Designing an antibody Fv against a Bradyrhizobium DUF6894 domain-containing protein

This site on the DUF6894 domain-containing protein from Bradyrhizobium mixes greasy and charged chemistry. Its strands offer leucines and a phenylalanine, while the neighbouring helical surface sets a tryptophan and a histidine among lysines and aspartates. A binder has to cover the nonpolar patches without stripping water from charged groups that it leaves unpartnered.

Target sequence: MVKFFFDLHEGGNVLRDEDGLDLPDGRRAEVKAWHTACDVAKDSAGHGDATVKVLVRDERAAVLTVELNARVSWKD

Starting Fv: VH: EVQLVQSGAEVKKPGESLKISCKGSGYSLNILPLGWVRQMPGKGLEWMGDIHLSKGNTYYSEKFKVQVTISADKSISTAYLQWSSLKASDTAMYYCARLKPPVDFGKSYWGQGTLVTVSS VL: DIVMTQTPLSLSVTPGQPASISCRSSQSLLNIFGFNKLHWYLQKPGQSPQLLIYEGTDRAEGVPDRFSGSGSGTDFTLKISRVEAEDVGVYYCMQYLEYPYTFGQGTKVEIK

Every structure and binding outcome here is computed, and none is measured. Numbering is sequential along each chain. Binder residues are marked VH or VL, and all others belong to the target. Each variant is built on the baseline, the best design so far, and its swaps carry forward only if it becomes the new baseline.

1. The swaps are VH R98->Y / VL F35->E / VL Y99->F. VL F35 rests on target K32 and H35, VL Y99 grazes D43, and VH R98 has no stable contact. Introduced together, they give a predicted affinity that is roughly conserved, and the baseline stays. VL E35 hydrogen-bonds to H35 but sits near the like-charged D39, while VL N31 and VL K37 lose their bonds to H35. Gains and losses may cancel.

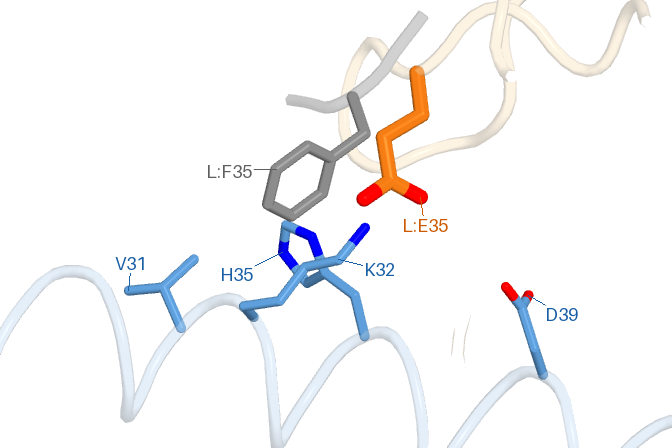
VL F35->E is shown with target V31, K32, H35 and D39, with the old side chain gray, the new one orange and target residues blue. Each close-up shows one of several predicted models, with close polar atoms joined by dashes; a bond that most other predictions lack is treated as absent in the text.

2. VL E98->A removes a carboxylate at the fringe of target K42. In the prediction it neither helps nor hurts binding, so it is not kept. The alanine has no lasting contact, and VH K55 gains a hydrogen bond to S44. The glutamate probably contributes little.

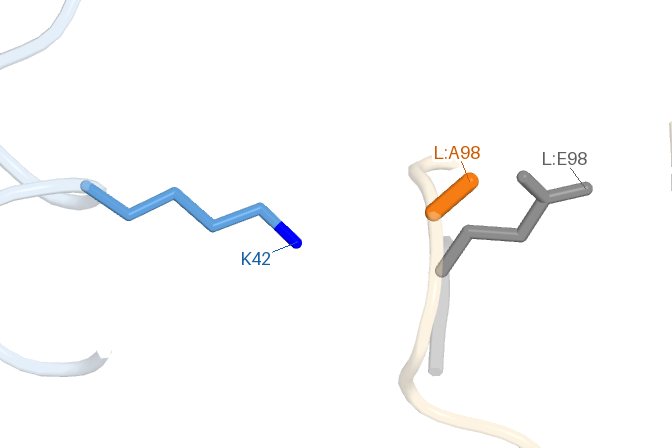
VL E98->A is shown with target K42.

3. VH S28->A replaces a serine that brushes target V14 and L15. Modelling suggests essentially unchanged binding, and the baseline stands. The alanine still skims L15, so the hydroxyl seems dispensable.

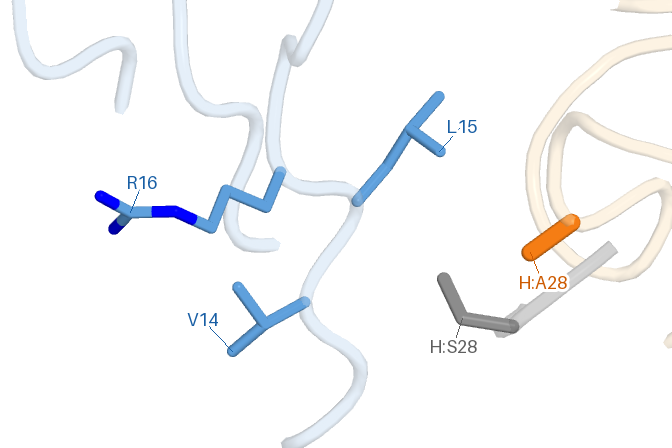
VH S28->A is shown with target V14, L15 and R16.

4. VL K37->Y replaces a lysine that lies against target H35, hydrogen-bonds to it and forms a salt bridge with D39. Following the swap, the complex is predicted to be more stable, and this becomes the baseline. The tyrosine keeps only the packing on H35. The contacts alone do not explain the gain, though a ring may cover the histidine at a lower cost in lost hydration and flexibility.

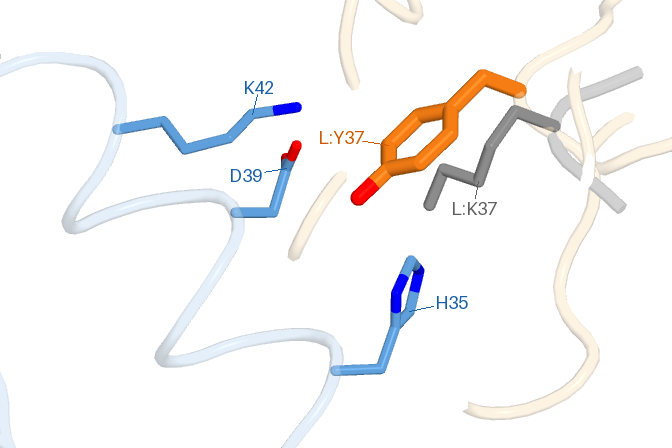
VL K37->Y is shown with target H35, D39 and K42.

5. The swaps are VH I31->N / VH K55->T / VH K100->H. VH I31 covers target L8, N13, V14 and L15, VH K55 bonds to E10 and S44, and VH K100 pairs with the charges of D39 and D43. Together they give a severely compromised predicted affinity. VH N31 bonds to the V14 backbone but packs only against L15, VH T55 loses contact, and VH H100 offers hydrogen bonds without salt bridges. Lost nonpolar cover and lost charge pairing may both matter.

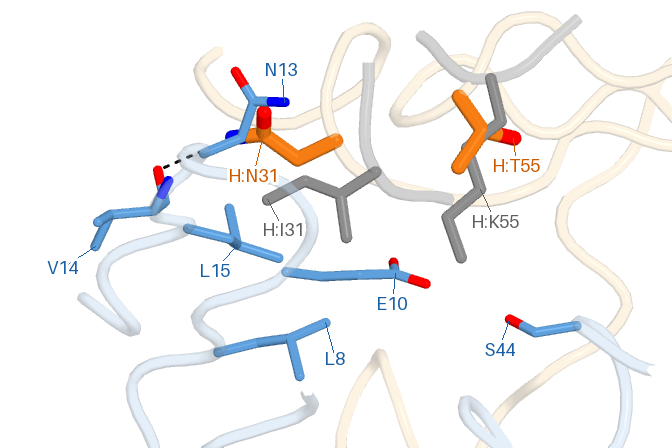
VH I31->N / VH K55->T is shown with target L8, E10, N13, V14, L15 and S44.

6. The swaps are VH L32->W / VL N31->T / VL F35->I. VH L32 touches target L15, VL N31 hydrogen-bonds to H35, and VL F35 lies over V31, K32 and H35. When evaluated, this set hurts predicted binding badly. The Fv cannot be placed reliably on the target, so there are no new contacts to interpret. Crowding by tryptophan is one untested possibility.

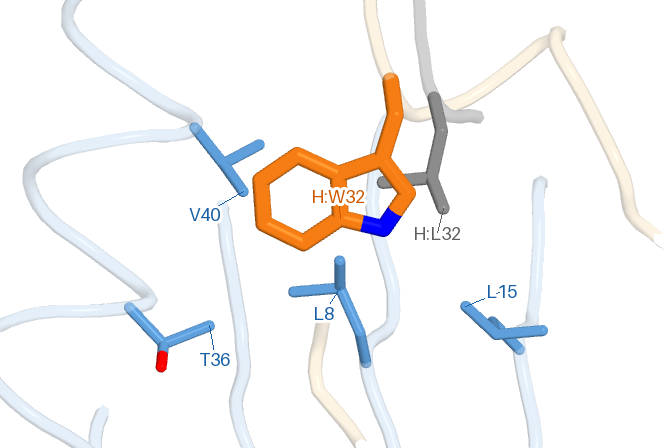
VH L32->W is shown with target L8, L15, T36 and V40.

7. The swaps are VH P33->N / VH F105->Y / VL Y37->K. VH P33 grazes target D43, VH F105 sits against F6, L21 and K32, and VL Y37 covers H35. Modelling suggests poorer binding. VH N33 still grazes D43, and VH Y105 adds a hydrogen bond to T36. VL K37 regains its salt bridge to D39 as VH K100 loses its own. The lysines may compete, and variant 4 makes the reversion the likeliest cause.

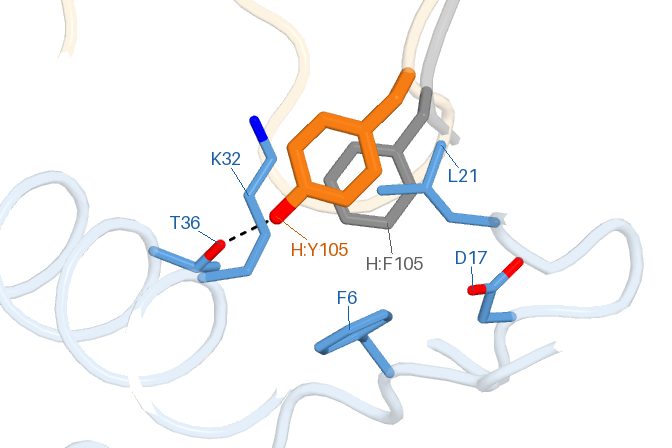
VH F105->Y is shown with target F6, D17, L21, K32 and T36.

8. The swaps are VH H52->R / VH K55->Y / VH D104->L. VH H52 just reaches target D43, VH K55 bonds to E10 and S44, and VH D104 lies near the like-charged D17. Following these swaps, the modelled complex is more stable, and all three enter the baseline. VH R52 takes over the E10 salt bridge and S44 hydrogen bond, VH Y55 packs against and bonds to E10, and VH L104 skims D17. Fuller engagement of E10 and relief of repulsion are both plausible reasons.

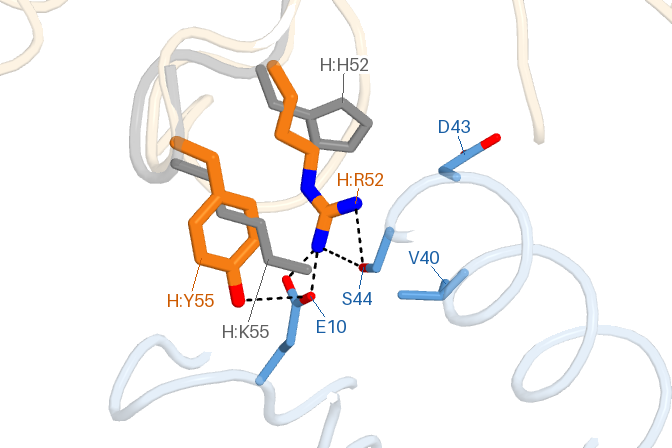
VH K55->Y / VH H52->R is shown with target E10, V40, D43 and S44.

9. The swaps are VH L104->N / VH K107->L / VL Y37->L. VH L104 skims target D17, VH K107 forms a salt bridge with D19, and VL Y37 now hydrogen-bonds to D39 while covering it and H35. Introduced together, they compromise the expected affinity. All three replacements make only glancing contact, so the lost salt bridge and ring are the likely costs.

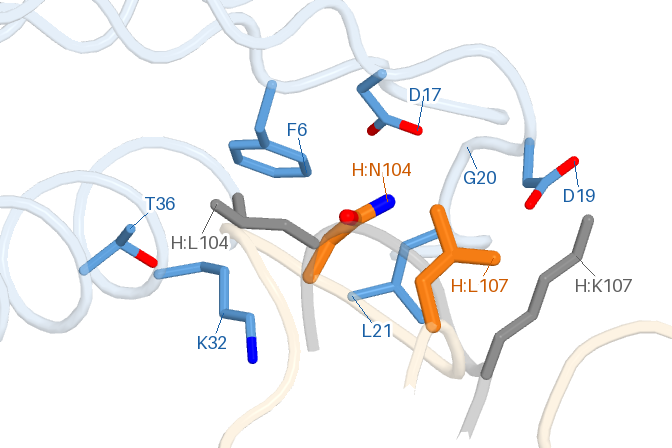
VH L104->N / VH K107->L is shown with target residues including D17, D19 and K32.

10. The swaps are VH Y27->F / VH I31->N / VL F33->I. VH Y27 touches target L15, VH I31 covers the strand patch around L8 and L15, and VL F33 spans V31, W34, H35 and C38. The combination greatly hurts computed binding. VH F27 loses contact, VH N31 retains only N13, and VL I33 reaches only W34 and C38. Hydrogen bonds to E10, S44 and H35 vanish elsewhere, suggesting a looser fit on both strands and helix.

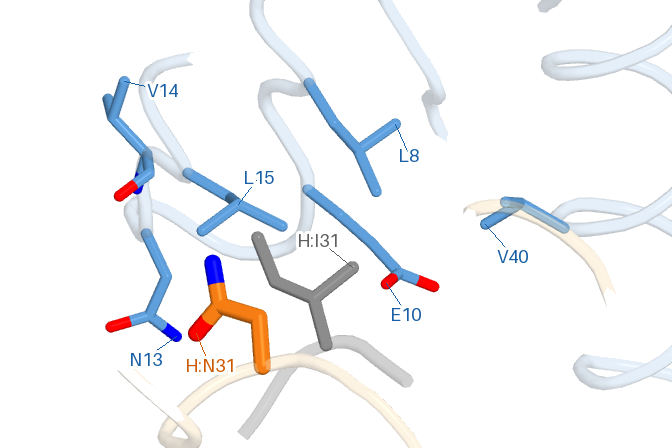
VH I31->N is shown with target L8, E10, N13, V14, L15 and V40.

11. The swaps are VH I31->T / VL F33->Y / VL Y99->F. The first two positions hold the strand and helix contacts just described, and VL Y99 grazes target D43. Modelling suggests far poorer binding. VH T31 keeps only N13, VL Y33 loses V31 and H35, and VL F99 has no lasting contact. Since VL Y99->F also appears in the neutral variant 1, suspicion falls on the packing lost at the other two positions.

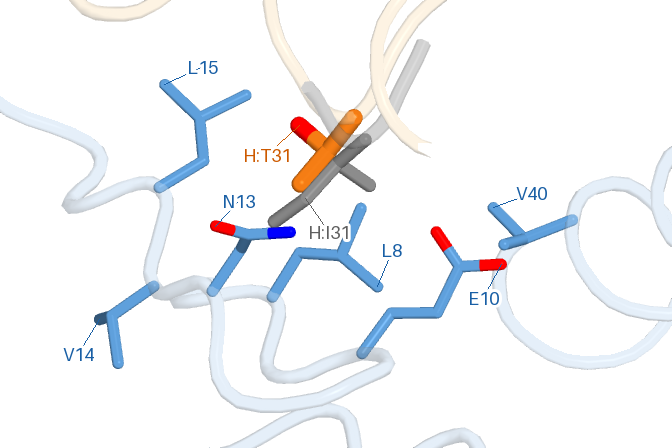
VH I31->T is shown with target L8, E10, N13, V14, L15 and V40.

12. VL F35->L replaces the ring lying over target V31, K32 and H35. Following the swap, the predicted complex is less stable. Leucine reaches only H35, so reduced coverage probably matters. Glutamate here is tolerated in variant 1, perhaps because it compensates with a hydrogen bond, although that variant has other swaps and a different baseline.

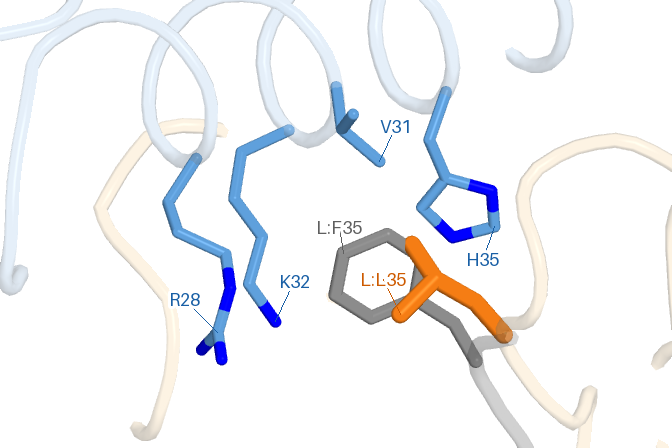
VL F35->L is shown with target R28, V31, K32 and H35.

13. The swaps are VH P33->S / VH L104->N / VH F105->Y. In this baseline VH P33 rests on target D43, while the other two only brush D17. Together they leave predicted affinity about conserved and are not kept. VH N104 bonds to the R16 and E18 backbone, and VH Y105 meets L21 and K32 and bonds to T36. These gains may be offset as VH S33 leaves D43, VH I31 leaves L8 and VH Y55 loses its E10 bond.

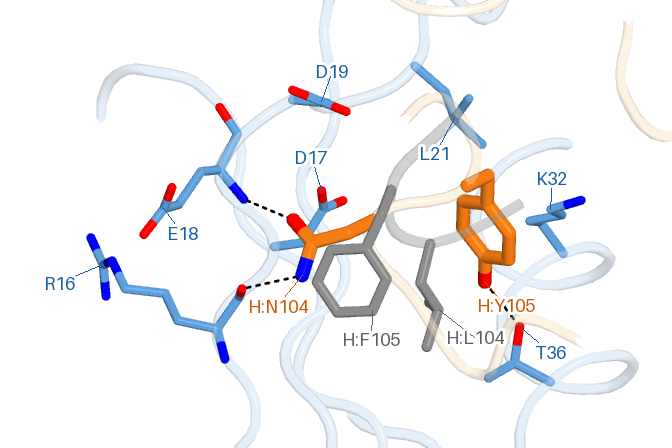
VH F105->Y / VH L104->N is shown with target residues including R16, D17, E18, L21, K32 and T36.

14. The swaps are VH I31->F / VH L53->I / VH P101->Y. VH I31 covers target L8, N13, V14 and L15, and the others have no stable contact. When evaluated, the set helps predicted binding and becomes the baseline. VH F31 spans L8, E10, N13 and L15, while VH I53 stays out of contact. VH Y101 lies against D39, V40 and D43, hydrogen-bonding to D43 and the backbone of the other two. Either new ring, or both, could explain the gain.

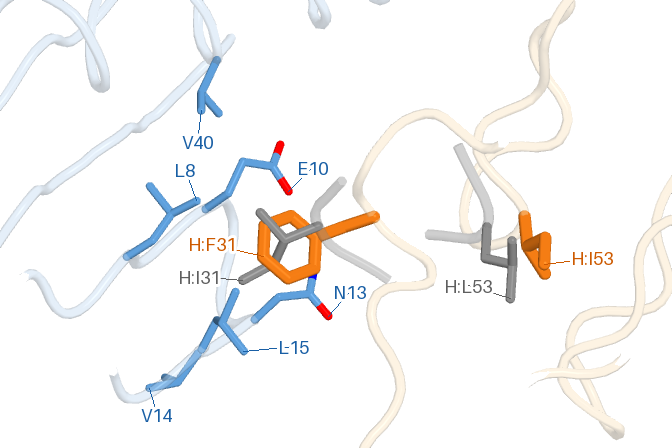
VH I31->F / VH L53->I is shown with target L8, E10, N13, V14, L15 and V40.

15. The swaps are VH Y55->N / VH Y101->Q / VH F105->Y. VH Y55 engages target E10, N13 and H47, VH Y101 holds D39, V40 and D43, and VH F105 now rests on L15 and D17. Modelling suggests poorer binding. VH N55 and VH Q101 lose steady contact, and VH Y105 only brushes K32. The amides probably lack the reach and surface of the tyrosines they replace.

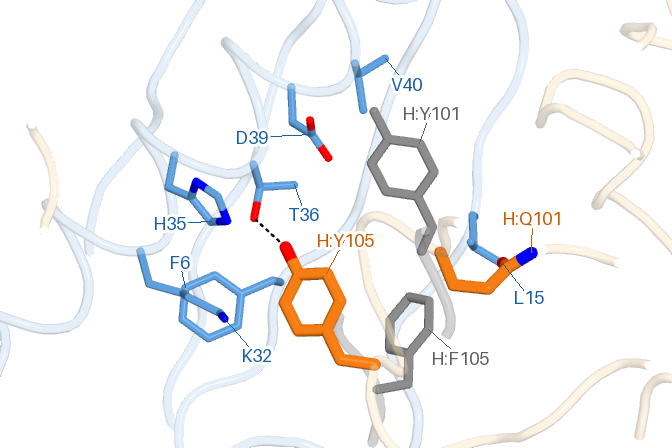
VH F105->Y / VH Y101->Q is shown with target residues including L15, K32, D39 and V40.

16. The swaps are VH F31->I / VH Y101->H / VL Y37->K. The old rings cover, respectively, the target's strand patch, its helix around V40, and H35 with D39. Following these swaps, the computed complex is much less stable. VH I31 keeps only L8 and N13, VH H101 disengages, and VL K37 bonds to H35 and D39. Those polar links apparently cannot replace the lost packing.

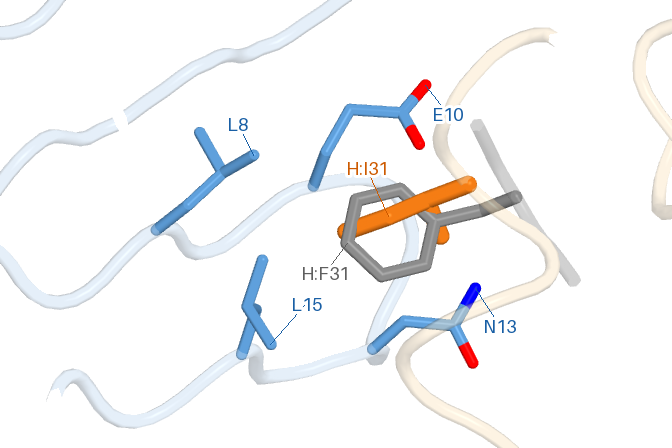
VH F31->I is shown with target L8, E10, N13 and L15.

17. The swaps are VH F31->Y / VH R52->S / VL E55->D. VH F31 covers the strand patch, VH R52 bonds to target S44 and the D43 backbone, and VL E55 pairs with K32 and bonds to H35. Together they give a sharply compromised predicted affinity. The Fv shifts on the target, with VH Y31 losing L8 and E10, VH S52 disengaging, and VL D55 keeping H35 but losing K32. The added hydroxyl or either shortened side chain could be responsible.

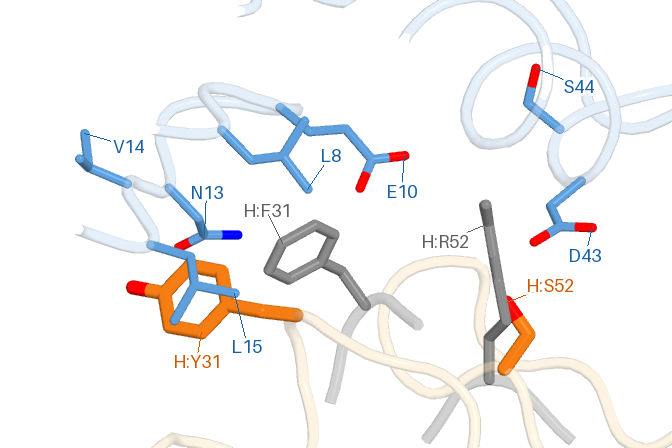
VH F31->Y / VH R52->S is shown with target residues including L8, E10, L15, D43 and S44.

18. VH P102->V replaces a proline that has no stable target contact in this baseline. It neither helps nor hurts predicted binding appreciably, and the baseline stays. Valine also makes no lasting contact, which probably explains the tolerance.

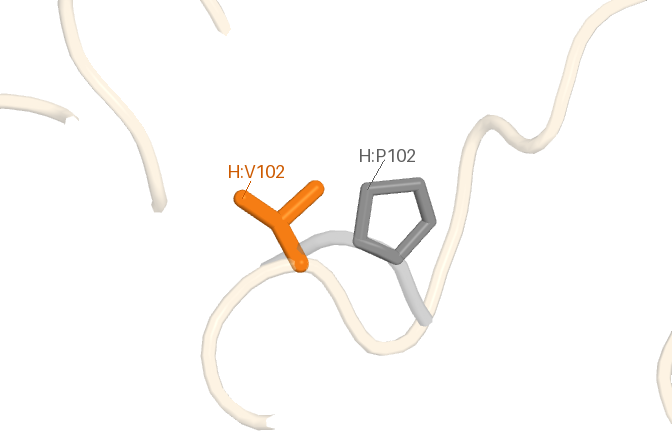
VH P102->V is shown, with no target residue near enough to draw.

The best design is variant 14, which is predicted to bind far better than the start, although its modelled interface is only moderately certain. It carries VH I31->F / VH H52->R / VH L53->I / VH K55->Y / VH P101->Y / VH D104->L / VL K37->Y.

Final Fv: VH: EVQLVQSGAEVKKPGESLKISCKGSGYSLNFLPLGWVRQMPGKGLEWMGDIRISYGNTYYSEKFKVQVTISADKSISTAYLQWSSLKASDTAMYYCARLKYPVLFGKSYWGQGTLVTVSS VL: DIVMTQTPLSLSVTPGQPASISCRSSQSLLNIFGFNYLHWYLQKPGQSPQLLIYEGTDRAEGVPDRFSGSGSGTDFTLKISRVEAEDVGVYYCMQYLEYPYTFGQGTKVEIK

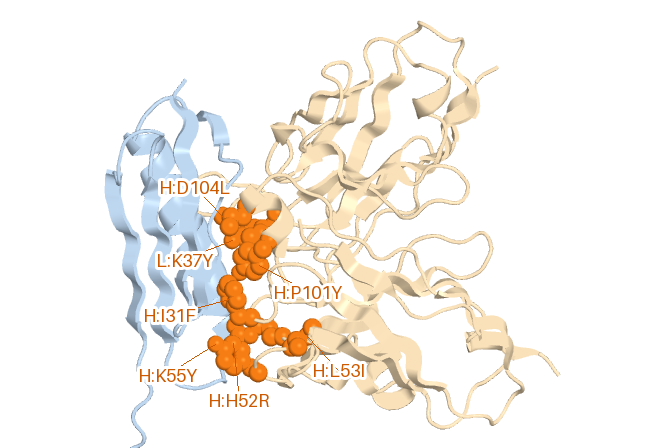
The final complex is shown with the target pale blue, the binder pale orange and side chains that differ from the start as orange spheres.

The predictions favor broad aromatic coverage supported by polar partners. On the target's helical surface around H35, they favor phenylalanine at VL 33 and VL 35 and tyrosine at VL 37. On the strand patch at L8 and L15, they favor a nonpolar side chain at VH 31, with phenylalanine in the best design. Near the target's acids, tyrosines at VH 55 and VH 101 both pack and hydrogen-bond. Around these rings, VH R52 reaches S44, VH K100 pairs with D43, VH K107 with D19 and VL E55 with K32, while VL N31 bonds to H35. A neutral residue at VH 104 avoids placing a like charge beside D17.

The predictions disfavor variants with polar side chains at VH 31, smaller replacements for the interface tyrosines, or shortened charged partners, even when new hydrogen bonds appear. Only the preferences for tyrosine over lysine at VL 37 and phenylalanine over leucine at VL 35 rest on single swaps. The rest are inferred from combinations, so those two rings are the best-supported features to keep.